# Reading the interface of a minibinder for an acyl carrier protein

The starting design is an 83-residue helical minibinder that rests three helices against a mostly helical face of an acyl carrier protein from Actinomycetes.

Target sequence: MNRDIRAELTRMLSEEMSIAPERVHDDAGLIADLGFDSIAFTMGVVAIEERLGVVVSTERLLGCRTFGDIVAIVEAAGIPA

Starting design: SEEEEEDEEILEGMLAYLSRIREAIDEGDYRRAAELFREMKARYRDKPAYRIFMEARGEVGGDYERIRREFRRLRRERRRRRQ

The two are predicted to dock like this:
């Protein structure tokens, strides 16, 4: 895995959701700090699959509280079991 | 103008997609919500109004009337900058 998942997800949030990169860090609350609503979570599922090739269930993404939680899910999915 | 009419049609079309996506999410049908979002992107992402809509939604959230107002404000700003 030569990809910087954190950097790619930060770019995704900037390009798809207009979230300034400086607001994005592992402890940033998706809802409380970044303003995610249910639509934003759907956008995230689609964008993660399209940009990173990683399939994440909507239920799994809805369970994330912070940006770091998303990073962990995507990193786990990108590493062969 | 014709451009304004087209932009308004795109605005209302994208709001209709948001409504359908929200309904699908409320029903727990996340697969359908994702499919609807992909359809909306495929239909509108090459239109200038798409980026204006996405910016407006990102700034004001899920209130449809606020999205309409912000969309029109941002559109006016972009027109002024092009002159």
């Amino acid at each position: 895995m030569n990809r910087d998942i954190r950097a790619e997800l930060t770019r995704m949030l900037s390009e798809e959701m207009s979230i300034a990169p400086e607001r994005v860090h592992d402890d940033a609350g998706l809802i409380a700090d970044l303003g995610f609503d249910s639509i934003a979570f759907t956008m995230g599922v689609v964008a993660i699959e399209e940009r990173l090739g990683v399939v994440v269930s909507t239920e799994r993404l809805l369970g994330c509280r912070t940006f770091g939680d998303i990073v962990a899910i995507v990193e786990a999915a990108g590493i062969p079991a | 103008s014709e451009e304004e009419e087209e932009d308004e049609e795109i605005l209302e079309g994208m709001l209709a997609y948001l409504s359908r996506i929200r309904e699908a999410i409320d029903e727990g049908d996340y697969r359908r919500a994702a499919e609807l979002f992909r359809e909306m992107k495929a239909r509108y992402r090459d239109k200038p109004a798409y980026r204006i809509f996405m910016e407006a939604r990102g700034e004001v959230g899920g209130d449809y009337e606020r999205i309409r107002r912000e969309f029109r404000r941002l559109r006016r700003e972009r027109r002024r900058r092009r002159q």

On binder helix 1, Leu18 and Ile25 meet target Ile39, with Ile25 also reaching Ser38. On helix 2, Tyr30 lies against target Thr58, Glu59 and Leu62, while Phe37 covers target Met43 and Val46. Binder Arg38 touches target Val46 and forms a salt bridge with Glu49, and binder Lys41 pairs with target Glu16 and Glu50. On helix 3, Met54 and Arg57 contact target Met43, and Arg57 also pairs with target Asp37.

Every structure and binding outcome here comes from prediction, not measurement. Each swap changes a binder residue in the reference, meaning the best design so far.

## Design 1: A33G

Q: Ala33, on helix 2, only grazes target Thr42. What does removing its methyl group do?

A: The swap is predicted to be neutral, and the reference stays. Glycine keeps the same marginal contact, so the methyl probably contributes little.

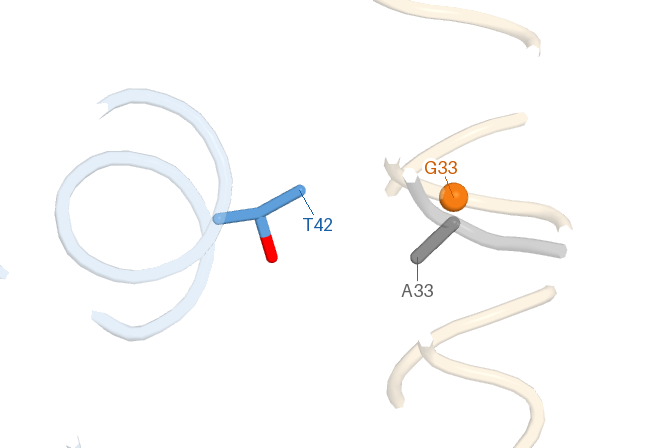
A33G beside target Thr42, with the old side chain in gray, the new one in orange and target residues in blue. Only one of the repeated predictions is pictured each time, with dashes for its possible hydrogen bonds; the text follows the consensus of the predictions, so the two can differ.

## Design 2: R57M

Q: Arg57, on helix 3, pairs with target Asp37 and lies against Met43. How does uncharged methionine fare?

A: It is predicted to be harmless, though it is not carried forward. Met57 loses the salt bridge but still touches target Met43, suggesting that a long, flexible chain can serve here without a charge.

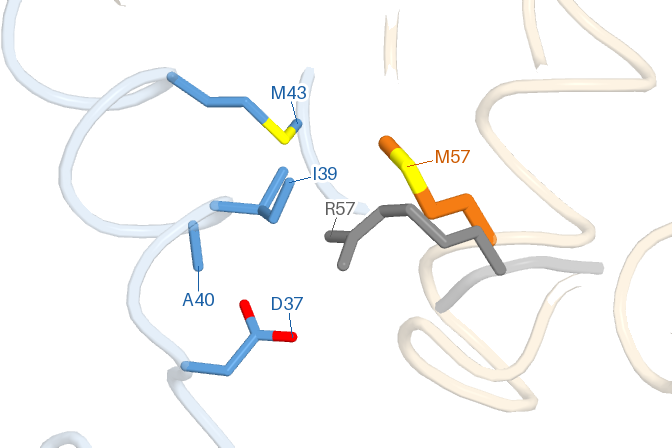
R57M with target Asp37, Ile39, Ala40 and Met43.

## Design 3: R57V

Q: What if the same Arg57, touching target Asp37 and Met43, becomes a short, branched valine?

A: The modelled interaction gets weaker. This design cannot be placed reliably, so its contacts are unknown. Valine may be too short to reach target Met43, and it generally suits helices less well.

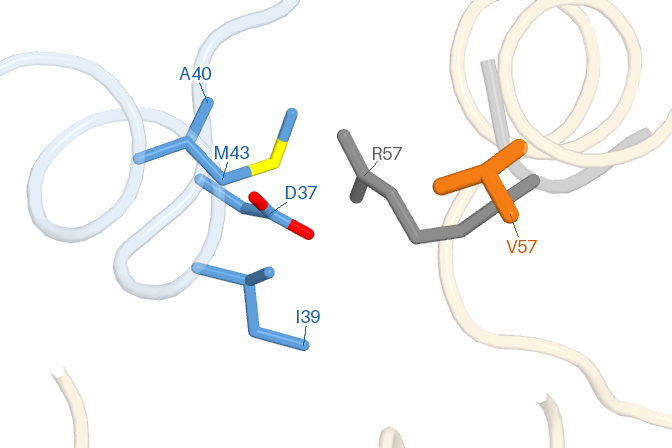
R57V with target Asp37, Ile39, Ala40 and Met43.

## Design 4: R22E

Q: Arg22, on helix 1, brushes target Ile39. What follows from reversing its charge with glutamate?

A: The swap is computed to be unfavorable. Glu22 settles against target Ile39 and binder Arg38 gains a salt bridge to target Glu50, so the contacts do not explain the result. Added negative charge may suit this acidic target poorly.

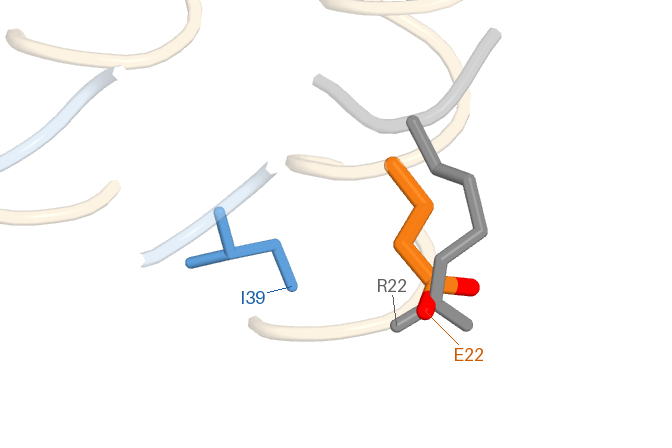
R22E beside target Ile39.

## Design 5: E35A

Q: Glu35, on helix 2, has no lasting contact with the target. Does trimming it to alanine matter?

A: The modelled interaction is essentially unchanged, and the starting design remains the reference. Ala35 does not engage the target either, as expected for a position outside the interface.

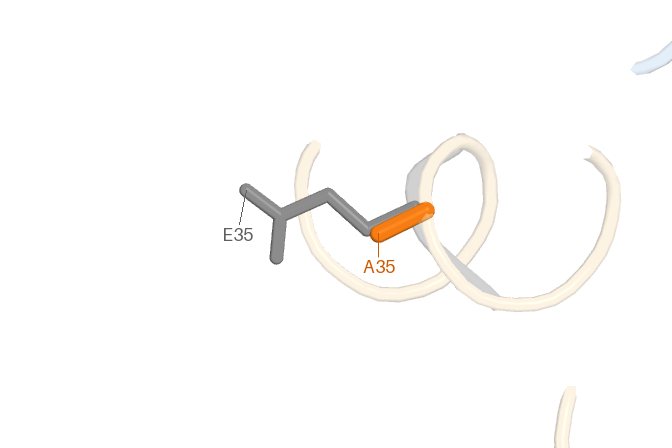
E35A, with no target residue near enough to be drawn.

## Design 6: Y30P

Q: Tyr30, on helix 2, rests against target Thr58, Glu59 and Leu62. What happens with proline there?

A: Proline is predicted to be harmful, and the binder's placement becomes uncertain. Losing the broad aromatic surface is a plausible cause, though proline could also disturb the helix backbone.

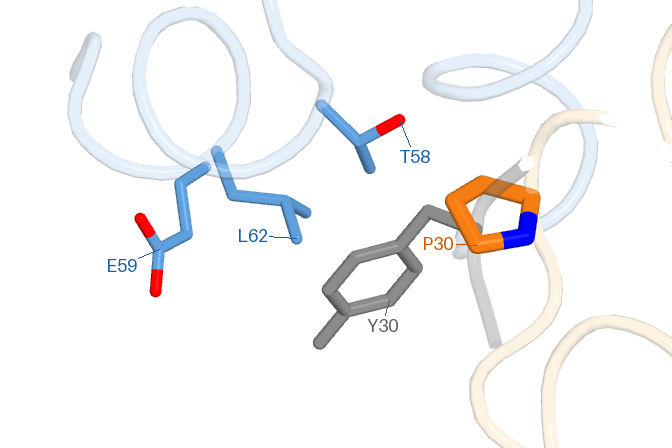
Y30P with target Thr58, Glu59 and Leu62.

## Design 7: F37Y

Q: Phe37, on helix 2, covers target Met43 and Val46. What does adding a hydroxyl to its ring do?

A: The modelled interaction gets stronger, and this design becomes the reference. Tyr37 keeps the nonpolar contacts and adds a hydrogen bond to target Glu16. The ring apparently holds its place while the hydroxyl reaches a carboxylate at the edge of the hydrophobic patch.

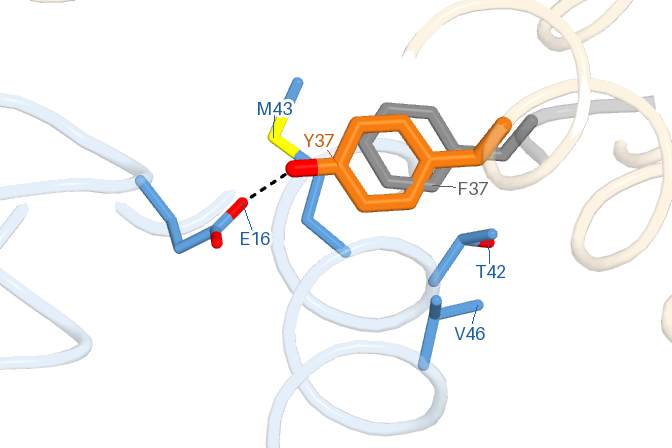
F37Y with target Glu16, Thr42, Met43 and Val46.

## Design 8: A33L

Q: Ala33 sits just within reach of target Thr42. How does a larger leucine do at this helix 2 position?

A: It is predicted to be strongly deleterious, and no dependable arrangement of the complex emerges. Since glycine is tolerated and leucine is not, there is probably room only for a small residue.

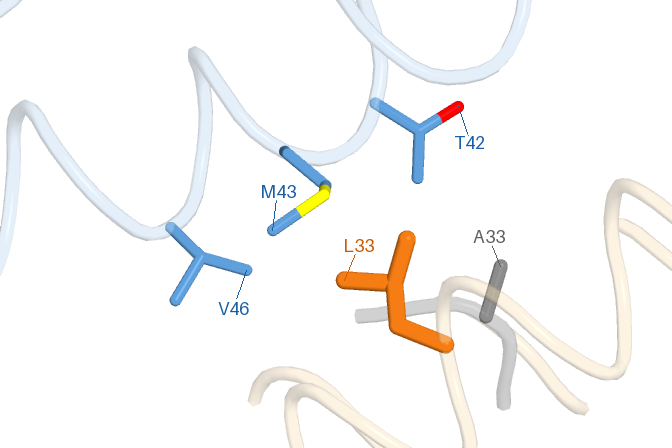
A33L with target Thr42, Met43 and Val46.

## Design 9: R57W

Q: Binder Arg57 spans target Asp37 and Met43. What is the effect of tryptophan in its place?

A: The swap is computed to be unfavorable. Trp57 touches target Ile39 and Met43, but the salt bridge is gone and binder Met54 loses contact with Met43. Methionine manages without that bridge, so the rigid ring's bulk is the likelier problem.

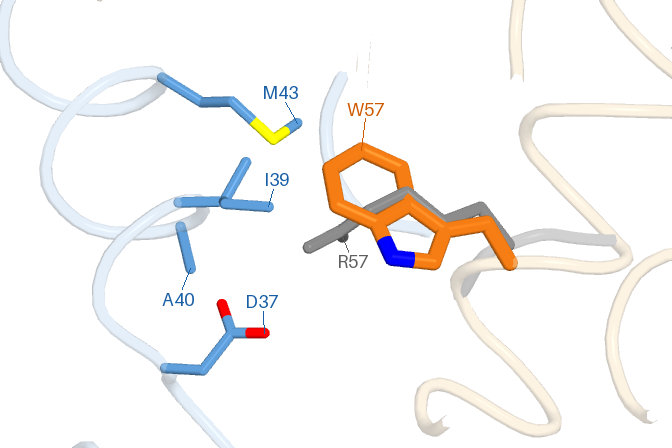
R57W with target Asp37, Ile39, Ala40 and Met43.

## Design 10: A34M

Q: Ala34, on helix 2, makes glancing contact with target Thr42 and Val46. What comes of extending it to methionine?

A: The modelled interaction gets much weaker. Met34 presses against target Thr42, Val45 and Val46, while binder Arg57 comes away from target Met43. The longer side chain may act as a wedge, gaining local contact at the expense of the overall fit.

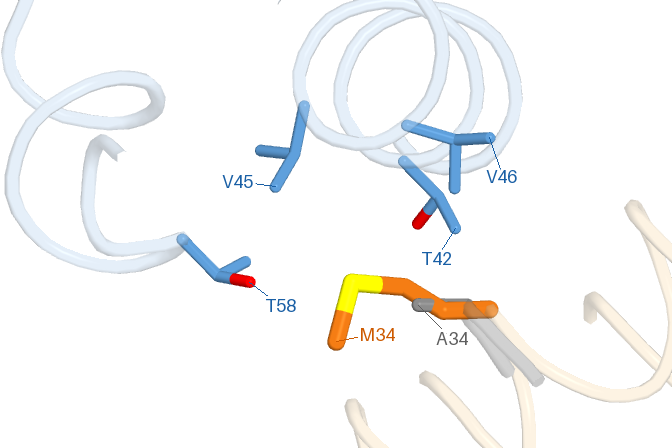
A34M with target Thr42, Val45, Val46 and Thr58.

## Design 11: G58Q

Q: Gly58, on helix 3, skims target Met17 and Ser18. What comes of giving it a glutamine side chain?

A: This is predicted to be highly beneficial, and G58Q joins F37Y in the reference. Gln58 lies against target loop residues Ser18 and Ile19 and hydrogen-bonds to the backbone of target Leu34. It likely fills open space, with enough length to bring its amide to a polar partner.

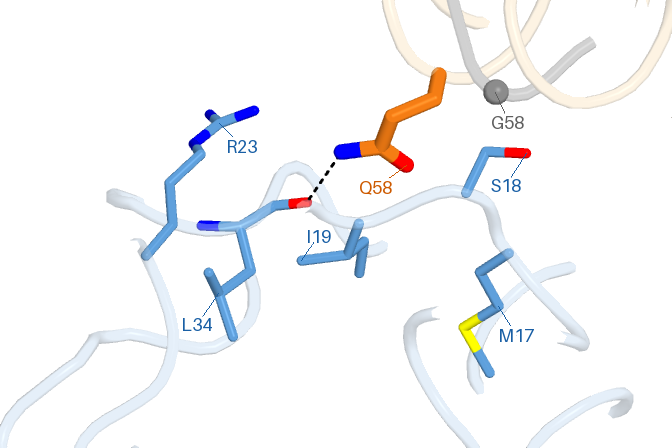
G58Q with target Met17, Ser18, Ile19, Arg23 and Leu34.

## Design 12: Q58H

Q: Binder Gln58 now contacts target Ser18, Ile19 and the Leu34 backbone. How does histidine compare?

A: Histidine is predicted to be harmful. It stays against target Ser18 and Ile19 but hydrogen-bonds to Arg23 instead of Leu34. The stiffer ring may fit this site less well than the flexible amide.

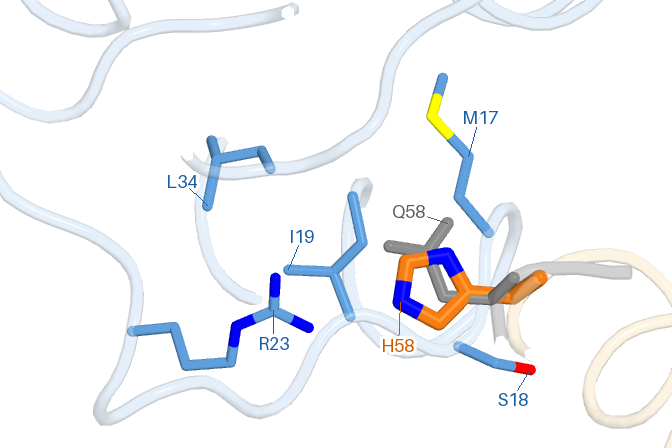
Q58H with target Met17, Ser18, Ile19, Arg23 and Leu34.

## Design 13: M54E

Q: Met54, on helix 3, leans on target Met43. What happens when it becomes glutamate?

A: The result is computed to be very unfavorable. Glu54 finds no stable partner, binder Arg57 leaves target Met43, and binder Tyr37 and Gln58 lose their hydrogen bonds to target Glu16 and Leu34. A charge in this nonpolar spot seems to unsettle the surrounding interface.

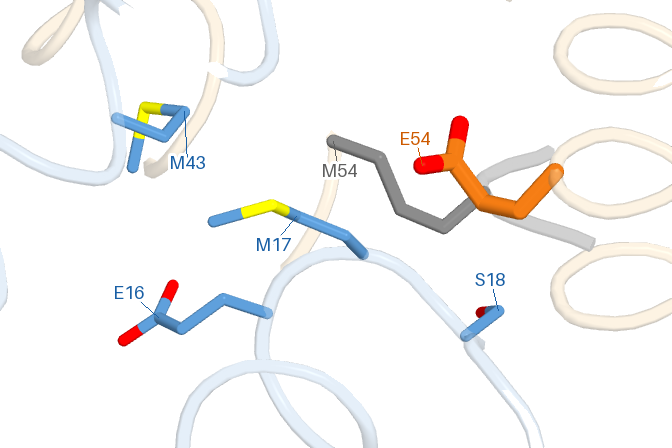
M54E with target Glu16, Met17, Ser18 and Met43.

## Design 14: I21N

Q: In the current reference, Ile21 on helix 1 sits against target Ile39. How does polar asparagine fare?

A: The modelled interaction gets far weaker. Asn21 still touches target Ile39 and hydrogen-bonds to its backbone and to Thr42. Binder Tyr30 gains contact with target Leu62, but binder Arg22 and Ile25 lose target Ile39, and binder Arg57 shifts from target Met43 to Ile39. The new hydrogen bonds probably cannot repay the disrupted hydrophobic packing.

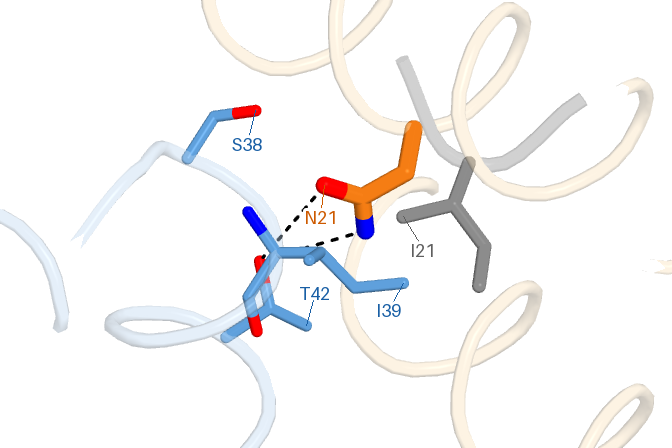
I21N with target Ser38, Ile39 and Thr42.

## Design 15: M54Y

Q: Binder Met54 contacts target Met43. What does an aromatic tyrosine do in its place?

A: Tyrosine is predicted to be very harmful. It still reaches target Met43, but binder Arg57 no longer does. Together with the glutamate result, this suggests that the site needs both methionine's nonpolar character and its slim, adaptable shape.

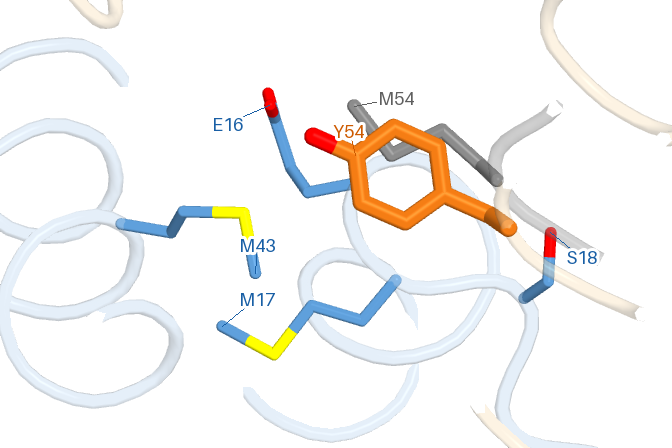
M54Y with target Glu16, Met17, Ser18 and Met43.

## Design 16: Y37F

Q: Binder Tyr37 hydrogen-bonds to target Glu16 and covers Met43 and Val46. With G58Q present, what does returning to phenylalanine do?

A: The modelled interaction gets much weaker. The ring keeps its nonpolar contacts, but the hydrogen bond disappears, and binder Ile21 and Arg57 lose target Ile39 and Met43, respectively. The hydroxyl may help seat the whole binder.

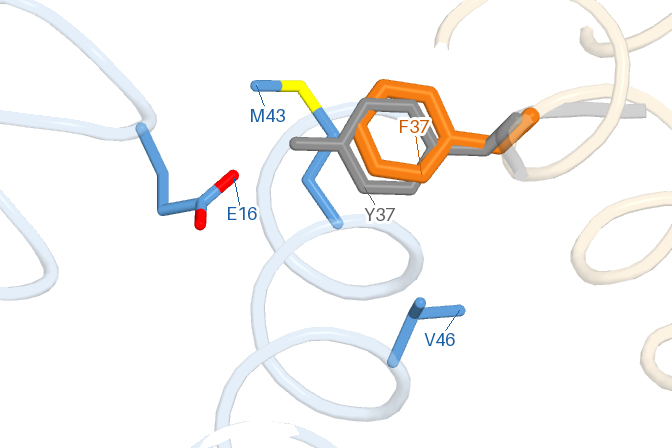
Y37F with target Glu16, Met43 and Val46.

## Design 17: I21R

Q: Binder Ile21 lies against target Ile39. What is the effect of a long, positively charged arginine there?

A: The swap is predicted to be severely deleterious, leaving the complex too uncertain for its contacts to be read. As with asparagine, the likely cost is losing a compact hydrophobic partner for target Ile39.

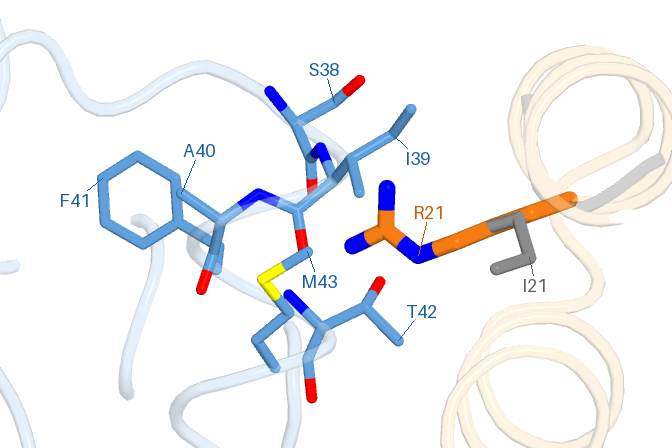
I21R, laid onto the earlier design's pose, with target Ser38, Ile39, Ala40, Phe41, Thr42 and Met43.

## Design 18: Q58R

Q: Binder Gln58 touches target Ser18 and Ile19 and bonds to the Leu34 backbone. How does arginine compare?

A: Arginine is computed to be strongly unfavorable. It keeps the contacts with target Ser18 and Ile19, but loses the backbone bond and brings positive charge close to target Arg23. Repulsion probably adds to the cost of the missing bond, even on a target that is acidic overall.

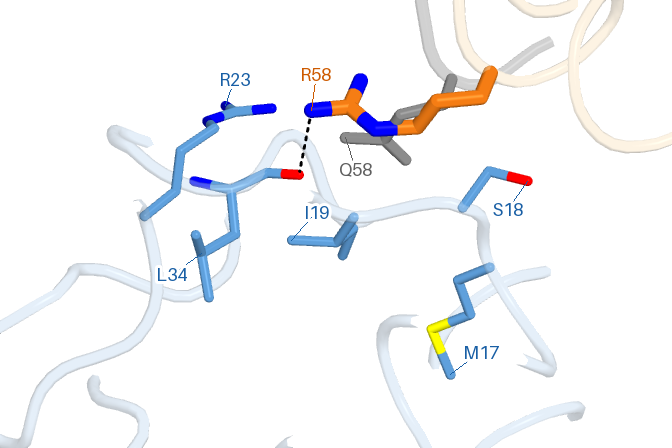
Q58R with target Met17, Ser18, Ile19, Arg23 and Leu34.

## Design 19: R22Q

Q: In the current reference, Arg22 on helix 1 rests on target Ile39. What happens with glutamine there?

A: The swap is predicted to be helpful and enters the reference. Gln22 trades the contact with target Ile39 for a hydrogen bond to Ser38. Given that similarly sized glutamate is unfavorable in an earlier reference, the benefit likely depends on an uncharged hydrogen-bonding group.

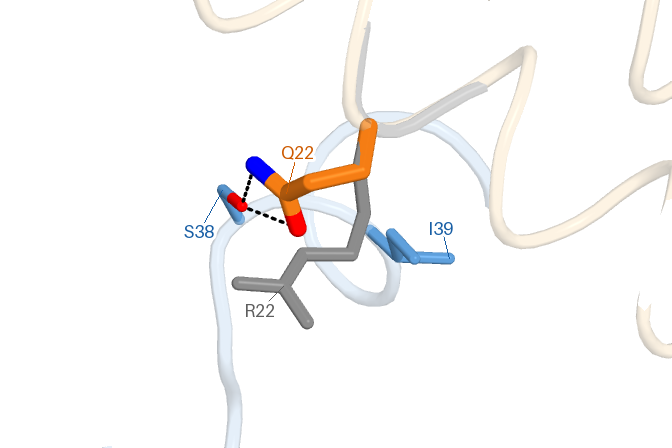
R22Q with target Ser38 and Ile39.

## What this target wants from a binder

The best design overall carries R22Q, F37Y and G58Q. Its interface is confidently predicted, and its modelled interaction is far stronger than that of the starting design.

Final design: SEEEEEDEEILEGMLAYLSRIQEAIDEGDYRRAAELYREMKARYRDKPAYRIFMEARQEVGGDYERIRREFRRLRRERRRRRQ

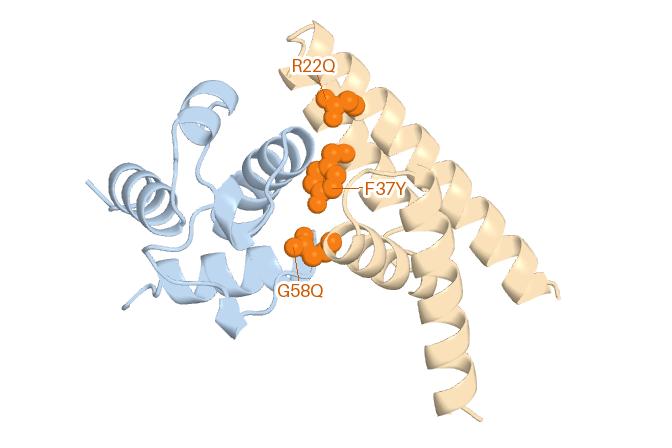
The whole final complex, with the target in pale blue, the binder in pale orange and side chains that differ from the start as orange spheres.

The predictions favor a close nonpolar fit over target Ile39, Met43 and Val46. Binder Leu18, Ile21 and Ile25 gather around Ile39, binder Tyr37 covers Met43 and Val46, and binder Met54 and Arg57 also meet Met43. Among the residues tried, isoleucine does best at position 21 and methionine at 54, while 57 appears to need length and flexibility more than charge.

Around that core, the predictions favor uncharged polar groups: tyrosine at 37 for target Glu16, glutamine at 22 for target Ser38, and glutamine at 58 beside target Ser18. In the final model Gln58 retains only that Ser18 contact, so its bond to target Leu34 may not be essential. Binder Arg38, Lys41 and Arg45 form salt bridges across target Glu16, Glu49 and Glu50, although no swap tests them. Binder Tyr30 remains against target Thr58.

The predictions argue against bulky residues at binder positions 33 and 34, proline at 30, polar or charged replacements at 21, glutamate or tyrosine at 54, and short branched or large aromatic side chains at 57. They also disfavor negative charge at 22, and histidine or especially arginine at 58, next to target Arg23. Extra contacts appear to help only when the hydrophobic core keeps its fit.